Interviewer: The target is chloramphenicol acetyltransferase from Gammaproteobacteria, an enzyme that inactivates the antibiotic chloramphenicol. The chain used, which may be one domain of it, reads: MDVIDEAYIGKGDTHIKDGVWLGMRAMIMPGVTIGEGAIVAANSVVTKDVEPYTIVGGSPAKLVKHRFDKPVVEELISMKIYDWPPEKFESLRRHLCDSDLSKLTRAITDYDKGL
The binder is a nanobody, and it starts as: QVQLQESGGGLVQAGGSLRLSCAASGNTSGVDNYGWYRQAPGKERELVASIFYDGEIIYADSVKGRFTISRDNAKNTVYLQMNSLKPEDTAVYYCAANKFKPLSRGNVYIVDNIYWGQGTQVTVSS

A model of the two together, with the target as the first chain:
């Protein structure tokens, strides 16, 4: 009987982007990318890529809901908030939960100007 | 290296039962989880059932209540009892051995490598 090498069957690396929350006992399959800010519910089996700022759950995991409206998600991604220096992130993190995107944008502008 | 040999597949009428076996050999000491997966023509391979080294079990939603995974540590063999079979269960069934990436909290399972058997055909006729 021929032995099948593990490298022959592998799907590549799993990529978990910044800000992802993984629930207890979630199982993430090889080659899956879990997008920025996604939440994987407990006991889920993730077999396909997970879109940014979504909540998925089940076996197999499926979309449960979007965390934010699409324009907010696009703005958060464009801001690259998880690339900020740690001090910038901590200074502005309370605004990242704000439903008003204009307040967040103004806070970022003020921080970058040293105001 | 982990070697896996499936057996027990075949043709069965809808409503019937089959029991699959997977004999594991080689360097099995690092295996965190064994599982059964299936692949129907033109579809991606999907998880059916998984059993962890600590005895925890996960089933796909589509097979809960009909399929049972079990393990005989003395024989280094994993079983899948399939009851109430439906035509949509028709697929090649693969045994897999999974090794997980290390995690700081140990409560999330990120699959690093999967070792596959060659598969056994299950065909459920209507």
């Amino acid at each position: 009987m021929d032995v099948i090498d593990e490298a022959y069957i592998g799907k590549g690396d799993t990529h978990i982007k910044d800000g992802v929350w993984l629930g207890m006992r979630a199982m993430i399959m090889p080659g899956v990318t879990i997008g920025e800010g996604a939440i994987v519910a407990a006991n889920s089996v993730v077999t396909k890529d997970v879109e940014p700022y979504t909540i998925v759950g089940g076996s197999p995991a499926k979309l449960v809901k979007h965390r934010f409206d699409k324009p907010v998600v696009e703005e958060l991604i464009s801001m690259k908030i998880y690339d900020w220096p740690p001090e910038k992130f901590e200074s502005l993190r309370r605004h990242l939960c704000d439903s008003d995107l204009s307040k967040l944008t103004r806070a970022i502008t003020d921080y970058d100007k040293g105001l | 290296q982990v070697q896996l040999q499936e057996s027990g597949g075949g043709l069965v009428q809808a409503g019937g039962s089959l029991r699959l076996s997977c004999a594991a050999s080689g360097n099995t000491s690092g295996v965190d989880n064994y599982g059964w997966y299936r692949q129907a023509p033109g579809k991606e391979r999907e998880l059916v059932a998984s059993i962890f080294y600590d005895g925890e079990i996960i089933y796909a939603d589509s097979v809960k209540g009909r399929f049972t995974i079990s393990r005989d540590n003395a024989k280094n063999t994993v079983y899948l009892q399939m009851n109430s079979l439906k035509p949509e269960d028709t697929a090649v069934y693969y045994c897999a051995a999974n090794k997980f990436k290390p995690l700081s909290r140990g409560n999330v399972y990120i699959v690093d490598n999967i070792y596959w058997g060659q598969g056994t055909q299950v065909t459920v006729s209507s």
How does it sit on the target?

Designer: Mostly on loops, with Leu22 on a strand at the edge. Residue numbers simply count along each chain. One caution covers everything here: the structures and the outcomes are computed, and none of them is a laboratory finding.

In the model, the binder's CDR3 does much of the work. Tyr109 hydrogen-bonds to target Arg25 and packs on Arg25 and Met27, while its backbone pairs with Ala26 and Ile28. Val111 packs along Met27 to Pro30 and also pairs with Ile28 through its backbone. Val108 covers Leu22, Ile110 covers Ile16 and Ile28, and Ile114 covers Pro30. In CDR2, Glu56 forms a salt bridge with Arg25, Phe52 meets Met27 and Ile58 meets Val45. From the framework, Tyr37 reaches Met29 and Leu47 reaches Val45.

Interviewer: Take isoleucine in place of Asn33 in CDR1, threonine in place of Ile57 in CDR2, and valine in place of Ile110 in CDR3. What is the prediction for complex formation?

Designer: Complex formation is predicted to be disfavoured, so the parent sequence stays. Asn33 and Ile57 have no steady contact with the target, while Ile110 packs on target Ile16 and Ile28. The model finds no reliable placement for the variant, so its new contacts can't be read. Valine is still greasy, only smaller, and nothing here says which of the three substitutions does the harm.

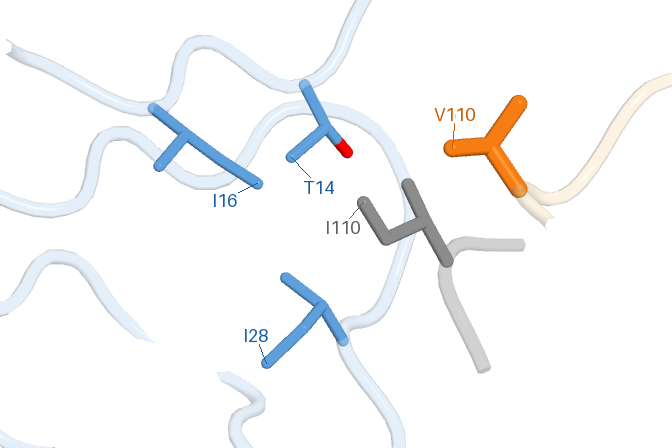
Valine in place of Ile110, laid onto the earlier pose near target Thr14, Ile16 and Ile28, with the old side chain gray, the new one orange and the target blue. Throughout, dashed lines are the polar contacts of just the one model drawn; only those that persist from model to model count as bonds in the text.

Interviewer: Next, three in CDR3: aspartate in place of Asn98, valine in place of Tyr109, aspartate in place of Ile110. Does the binder attach better than before?

Designer: No, it is predicted to attach far less well, and the parent sequence is kept. Asn98 touches nothing steadily, but the other two sit at the heart of the interface. Valine cannot make the hydrogen bond that Tyr109's side chain gives Arg25, and aspartate puts a charge where Ile110 meets greasy Ile16 and Ile28. Those losses probably matter, though the variant has no trustworthy pose and the shares can't be separated.

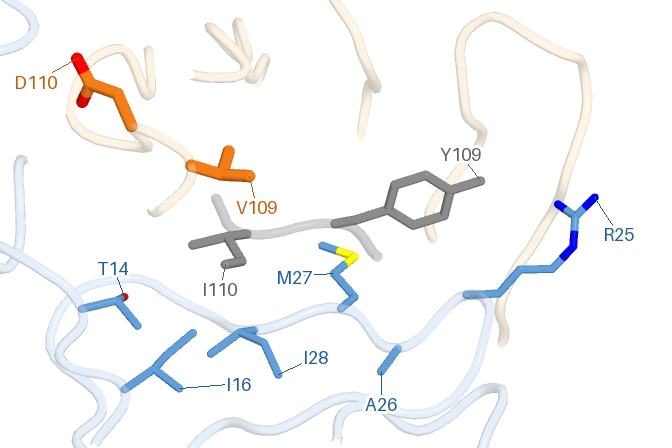
Valine in place of Tyr109 and aspartate in place of Ile110, laid onto the earlier pose near target Arg25, Met27 and Ile28.

Interviewer: Now a single substitution in CDR2, tyrosine in place of Asp54. Is binding diminished in this variant?

Designer: Yes, it is predicted to be diminished, and the substitution is dropped. Asp54 makes only a light contact with target Arg25. Still, it is a negative charge beside a positive one, and tyrosine removes it, which may be the reason. Where the tyrosine would go is unclear, because the model doesn't settle on a pose.

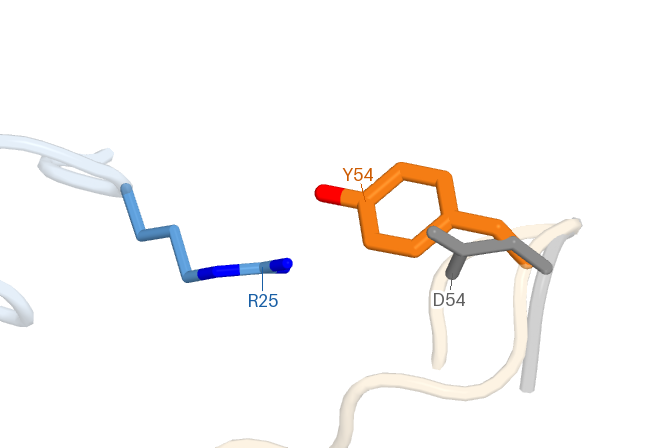
Tyrosine in place of Asp54, laid onto the earlier pose near target Arg25.

Interviewer: Then serine in place of Gly30 in CDR1, with tryptophan in place of Glu56 and asparagine in place of Ile58 in CDR2. Are these likely to strengthen binding?

Designer: Yes, likely, by the prediction, and all three are carried into a new parent sequence. Position 30 has no steady contact before or after. At 56 the salt bridge with Arg25 goes, but tryptophan packs on both Arg25 and Asn43 of the target. At 58, isoleucine's packing on Val45 gives way to hydrogen bonds from asparagine to the backbone of Asn43 and to Ser59. A polar side chain plausibly suits those polar neighbours, though the gain belongs to the set, not to any one member.

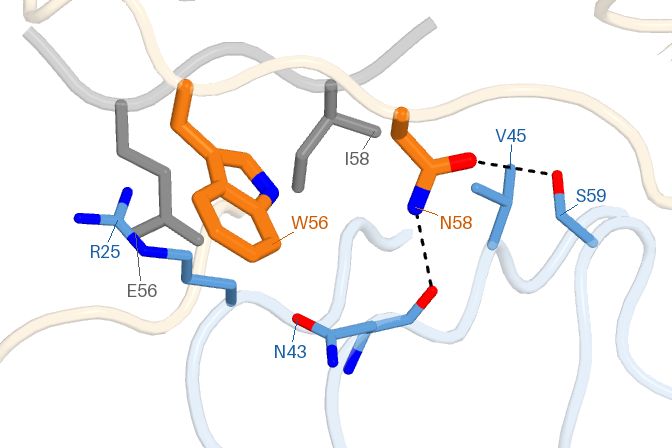
Tryptophan in place of Glu56 and asparagine in place of Ile58, near target Arg25, Asn43, Val45 and Ser59.

Interviewer: On that background, arginine in place of Asn33, phenylalanine in place of Asp54 and glutamine in place of Trp56. What happens to affinity?

Designer: Affinity is predicted to fall sharply, and the parent sequence stands. In it, Asp54 now forms a salt bridge with target Arg25, Trp56 packs on Arg25 and Asn43, and Asn33 just grazes Met27. Phenylalanine cannot form a salt bridge, and glutamine has no aromatic face. Arginine at 33 also adds positive charge to an interface that already contains Arg25. Any of these could contribute; without a dependable pose, the model doesn't say which.

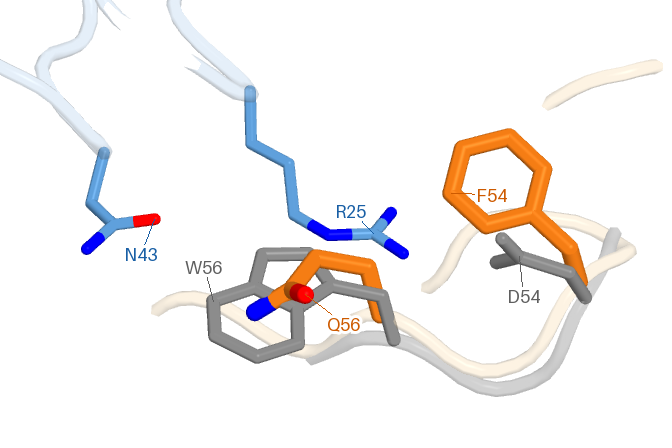
Phenylalanine in place of Asp54 and glutamine in place of Trp56, laid onto the earlier pose near target Arg25 and Asn43.

Interviewer: Valine in place of Ile110 again, this time alone. What is predicted for complex formation?

Designer: Complex formation is predicted to be essentially unaffected, so the substitution isn't adopted. Isoleucine packs on target Thr14 and Ile28 in this parent sequence, and valine does the same. Both are greasy and similar in size, which probably explains the tie.

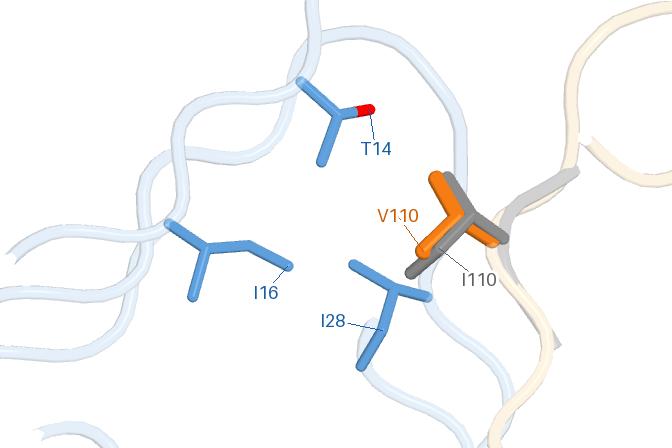
Valine in place of Ile110, with the old binder laid onto the new pose, near target Thr14, Ile16 and Ile28.

Interviewer: Alanine in place of Ser50, at the start of CDR2. Does the variant attach better than the parent sequence?

Designer: Yes, it is predicted to attach better, and alanine is kept. The contacts don't really explain why. Ser50 only brushes target Met27, and alanine has no steady contact at all. Elsewhere, Asp61 gains a side-chain hydrogen bond to the backbone of Ser59, while Glu44 loses a salt bridge with Lys48 and Tyr109 loses its packing on Met27.

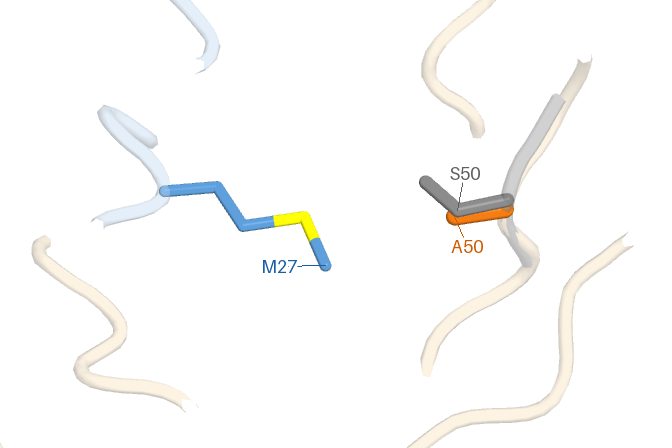
Alanine in place of Ser50, near target Met27.

Interviewer: Three in CDR3: threonine in place of Val108, tryptophan in place of Tyr109, proline in place of Val111. Is binding diminished?

Designer: Yes, and heavily, according to the prediction; none is retained. Threonine looks good on paper: it still packs on Leu22, adds Ala26, and hydrogen-bonds to Asp2 and the backbone of Gly23. Tryptophan keeps the backbone pairing with Ala26 and Ile28 and packs on Arg25 and Met27, but loses tyrosine's hydrogen bond to Arg25. Proline, which has no backbone N-H to donate, loses the pairing with Ile28 and the packing on Met27, Ile28 and Met29. The whole pose shifts, and the salt bridge from Asp54 to Arg25 disappears. The new contacts evidently don't compensate, but the blame can't be divided.

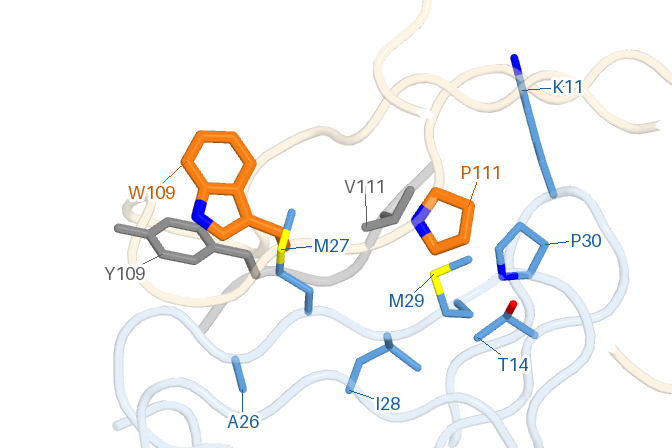
Tryptophan in place of Tyr109 and proline in place of Val111, near target Arg25, Met27, Ile28, Met29 and Pro30.

Interviewer: Phenylalanine in place of Asn113, late in CDR3. Is it likely to strengthen binding?

Designer: No, it probably weakens it a great deal, so Asn113 remains. Neither residue has a steady contact with the target, so the effect looks indirect. The pose shifts: Tyr37 loses Met29, Ile110 loses Thr14 and Val111 loses Ile28, while Asn58 and Tyr109 pick up Met27. A large greasy ring in place of a small polar side chain may disturb the loop.

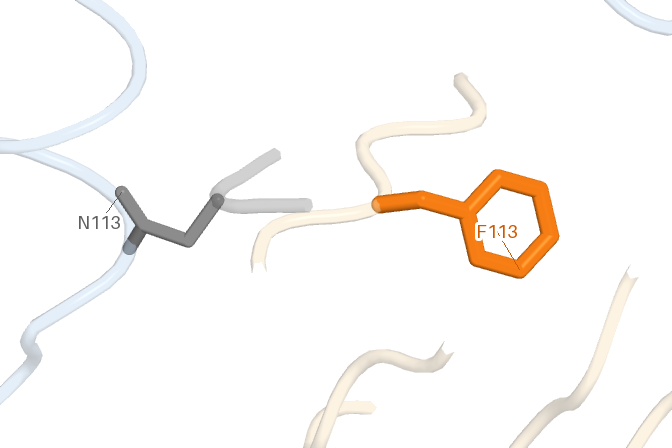
Phenylalanine in place of Asn113, with the old binder laid onto the new pose and no target residue close enough to draw.

Interviewer: Glycine in place of Arg105, also in CDR3. What happens to affinity?

Designer: Affinity is predicted to hold about steady, and Arg105 stays. The arginine has no steady contact in this parent sequence, and neither does the glycine. The pose moves somewhat, yet with no contact to lose, a neutral result is unsurprising.

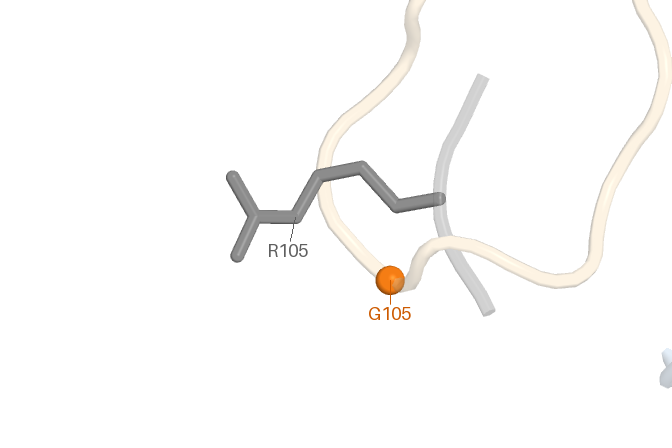
Glycine in place of Arg105, with the old binder laid onto the new pose and no target residue close enough to draw.

Interviewer: Aspartate in place of Asn107, together with valine in place of Ile110. What is the forecast for complex formation?

Designer: Complex formation is predicted to be favoured, and both substitutions join the parent sequence. Aspartate keeps Asn107's contacts, packing on target Met24 and pairing through its backbone with Arg25. Valine again matches isoleucine on Thr14 and Ile28. Since valine alone was neutral in an earlier parent sequence, the gain may come from aspartate, whose negative charge suits the neighbourhood of Arg25. Arg105 also gains a hydrogen bond to the backbone of Leu22, and Tyr109 packs on Met27 once more.

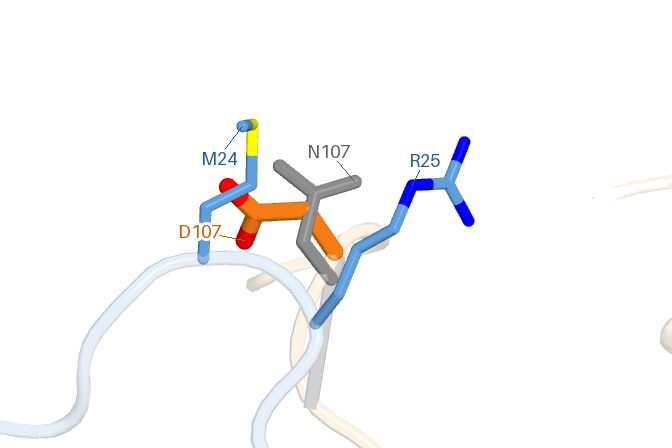
Aspartate in place of Asn107, near target Met24 and Arg25.

Interviewer: Phenylalanine in place of Val111 and lysine in place of Ile114. Does this pair attach better?

Designer: No, it is predicted to attach much less well, and the pair is rejected. Phenylalanine keeps valine's packing on Met27, Met29 and Pro30 and its backbone bond with Ile28. Lysine, however, loses Ile114's packing on Pro30, as a charged side chain plausibly would on a greasy patch. The pose also shifts, Tyr37 loses Met29, and Trp56 exchanges Asn43 for Met27. Lysine is the likelier culprit, but the larger ring at 111 isn't cleared.

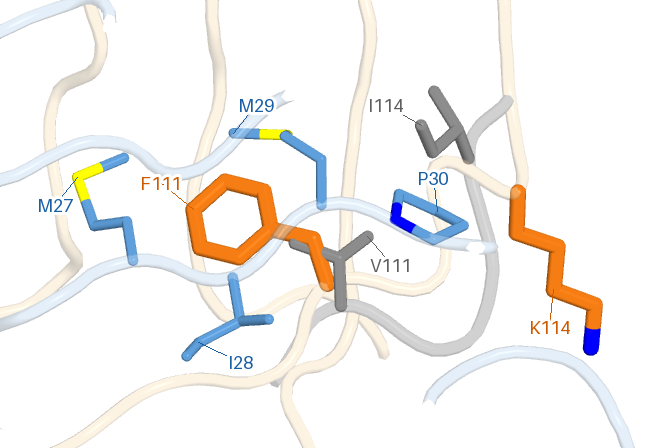
Phenylalanine in place of Val111 and lysine in place of Ile114, with the old binder laid onto the new pose, near target Met27, Ile28, Met29 and Pro30.

Interviewer: Isoleucine in place of Asn33, with tyrosine in place of Asp112 in CDR3. Is binding diminished?

Designer: Yes, diminished, by the prediction, and the parent sequence is unchanged. The contacts don't show why. Isoleucine packs on Met27, which Asn33 merely grazes, and position 112 has no steady contact either way. More greasy contact at 33 evidently isn't enough to make this pair pay.

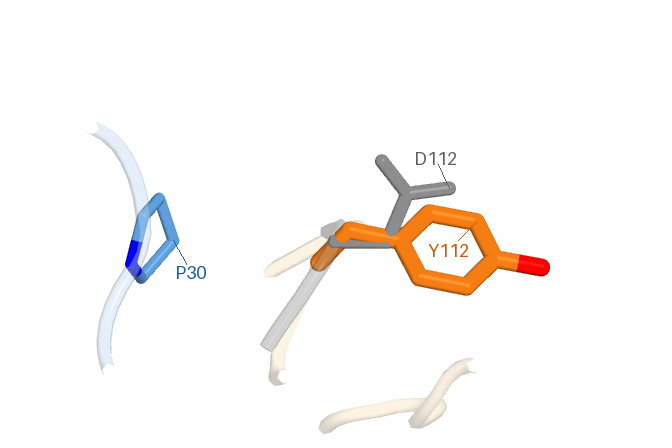
Tyrosine in place of Asp112, with the old binder laid onto the new pose, near target Pro30.

Interviewer: Tyrosine in place of Asp112 again, now with valine in place of Phe100. Is this likely to strengthen binding?

Designer: No, it is probably neutral, and the pair isn't taken up. Position 100 has no steady contact before or after. Tyr112 lightly meets Pro30, and Ala50 now packs on Met27, but these small additions bring no predicted benefit.

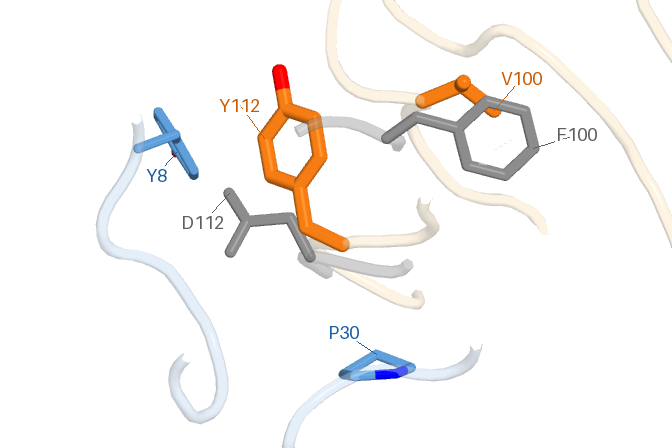
Tyrosine in place of Asp112 and valine in place of Phe100, with the old binder laid onto the new pose, near target Tyr8 and Pro30.

Interviewer: And tyrosine in place of Asp112 with glycine in place of Arg105. What happens to affinity?

Designer: Affinity is predicted to fall, so neither is kept. Arg105 now hydrogen-bonds to the backbone of Leu22, and glycine has no side chain to do that. Tyr112 only skims Asp13 and Pro30, and Val108 gains packing on Ala26. The lost hydrogen bond is a reasonable suspect, since glycine was neutral when Arg105 had no contact to lose.

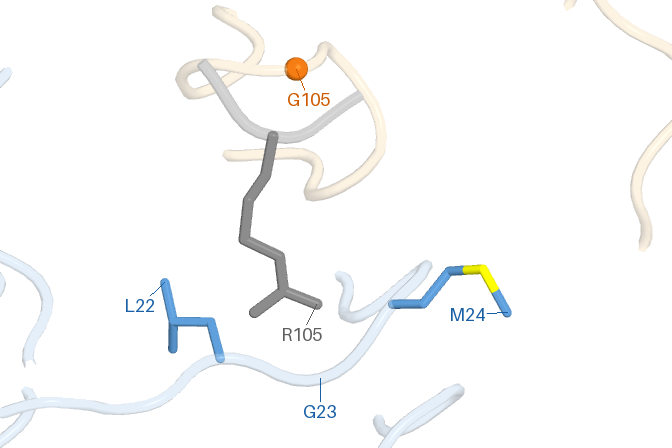
Glycine in place of Arg105, near target Leu22, Gly23 and Met24.

Interviewer: So which sequence stands at the end?

Designer: The parent sequence from the aspartate 107 and valine 110 variant. It is predicted to bind far better than the start, with moderate confidence in the modelled interface, and carries Ser30, Ala50, Trp56, Asn58, Asp107 and Val110: QVQLQESGGGLVQAGGSLRLSCAASGNTSSVDNYGWYRQAPGKERELVAAIFYDGWINYADSVKGRFTISRDNAKNTVYLQMNSLKPEDTAVYYCAANKFKPLSRGDVYVVDNIYWGQGTQVTVSS

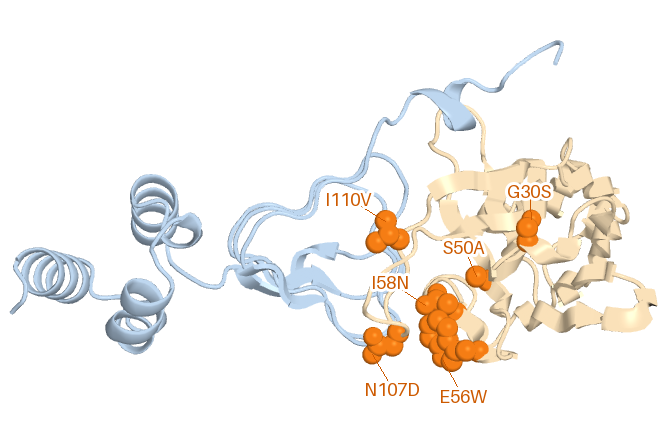
The whole final complex, target pale blue and binder pale orange, with the side chains that differ from the start as orange spheres.

Interviewer: What does this target want from a binder?

Designer: The predictions favor a greasy CDR3 ridge with polar and charged contacts around it. Val108, Val110, Val111 and Ile114 cover Leu22, Thr14, Ile28 and the Met27 to Pro30 stretch. At 110, valine serves as well as isoleucine. Aspartate at 110, proline at 111 and lysine at 114 appear only in variants with large predicted losses, so they are best avoided, though each came with other substitutions.

Arg25 wants company: Tyr109 for its hydrogen bond and packing, Asp54 for its charge and Trp56 for its flat aromatic face. Losing Asp54 alone is predicted to hurt; the evidence at 109 and 56 comes from combinations. Asp107 probably helps nearby. Asn58 suits Asn43 and Ser59, and Arg105 seems worth keeping once it reaches Leu22.

Positions without contact need care too. Phenylalanine at 113 is predicted to be very costly by itself, and tyrosine at 112 never brings a gain. Replacements at 33 appear only in losing combinations, so asparagine is the cautious choice there.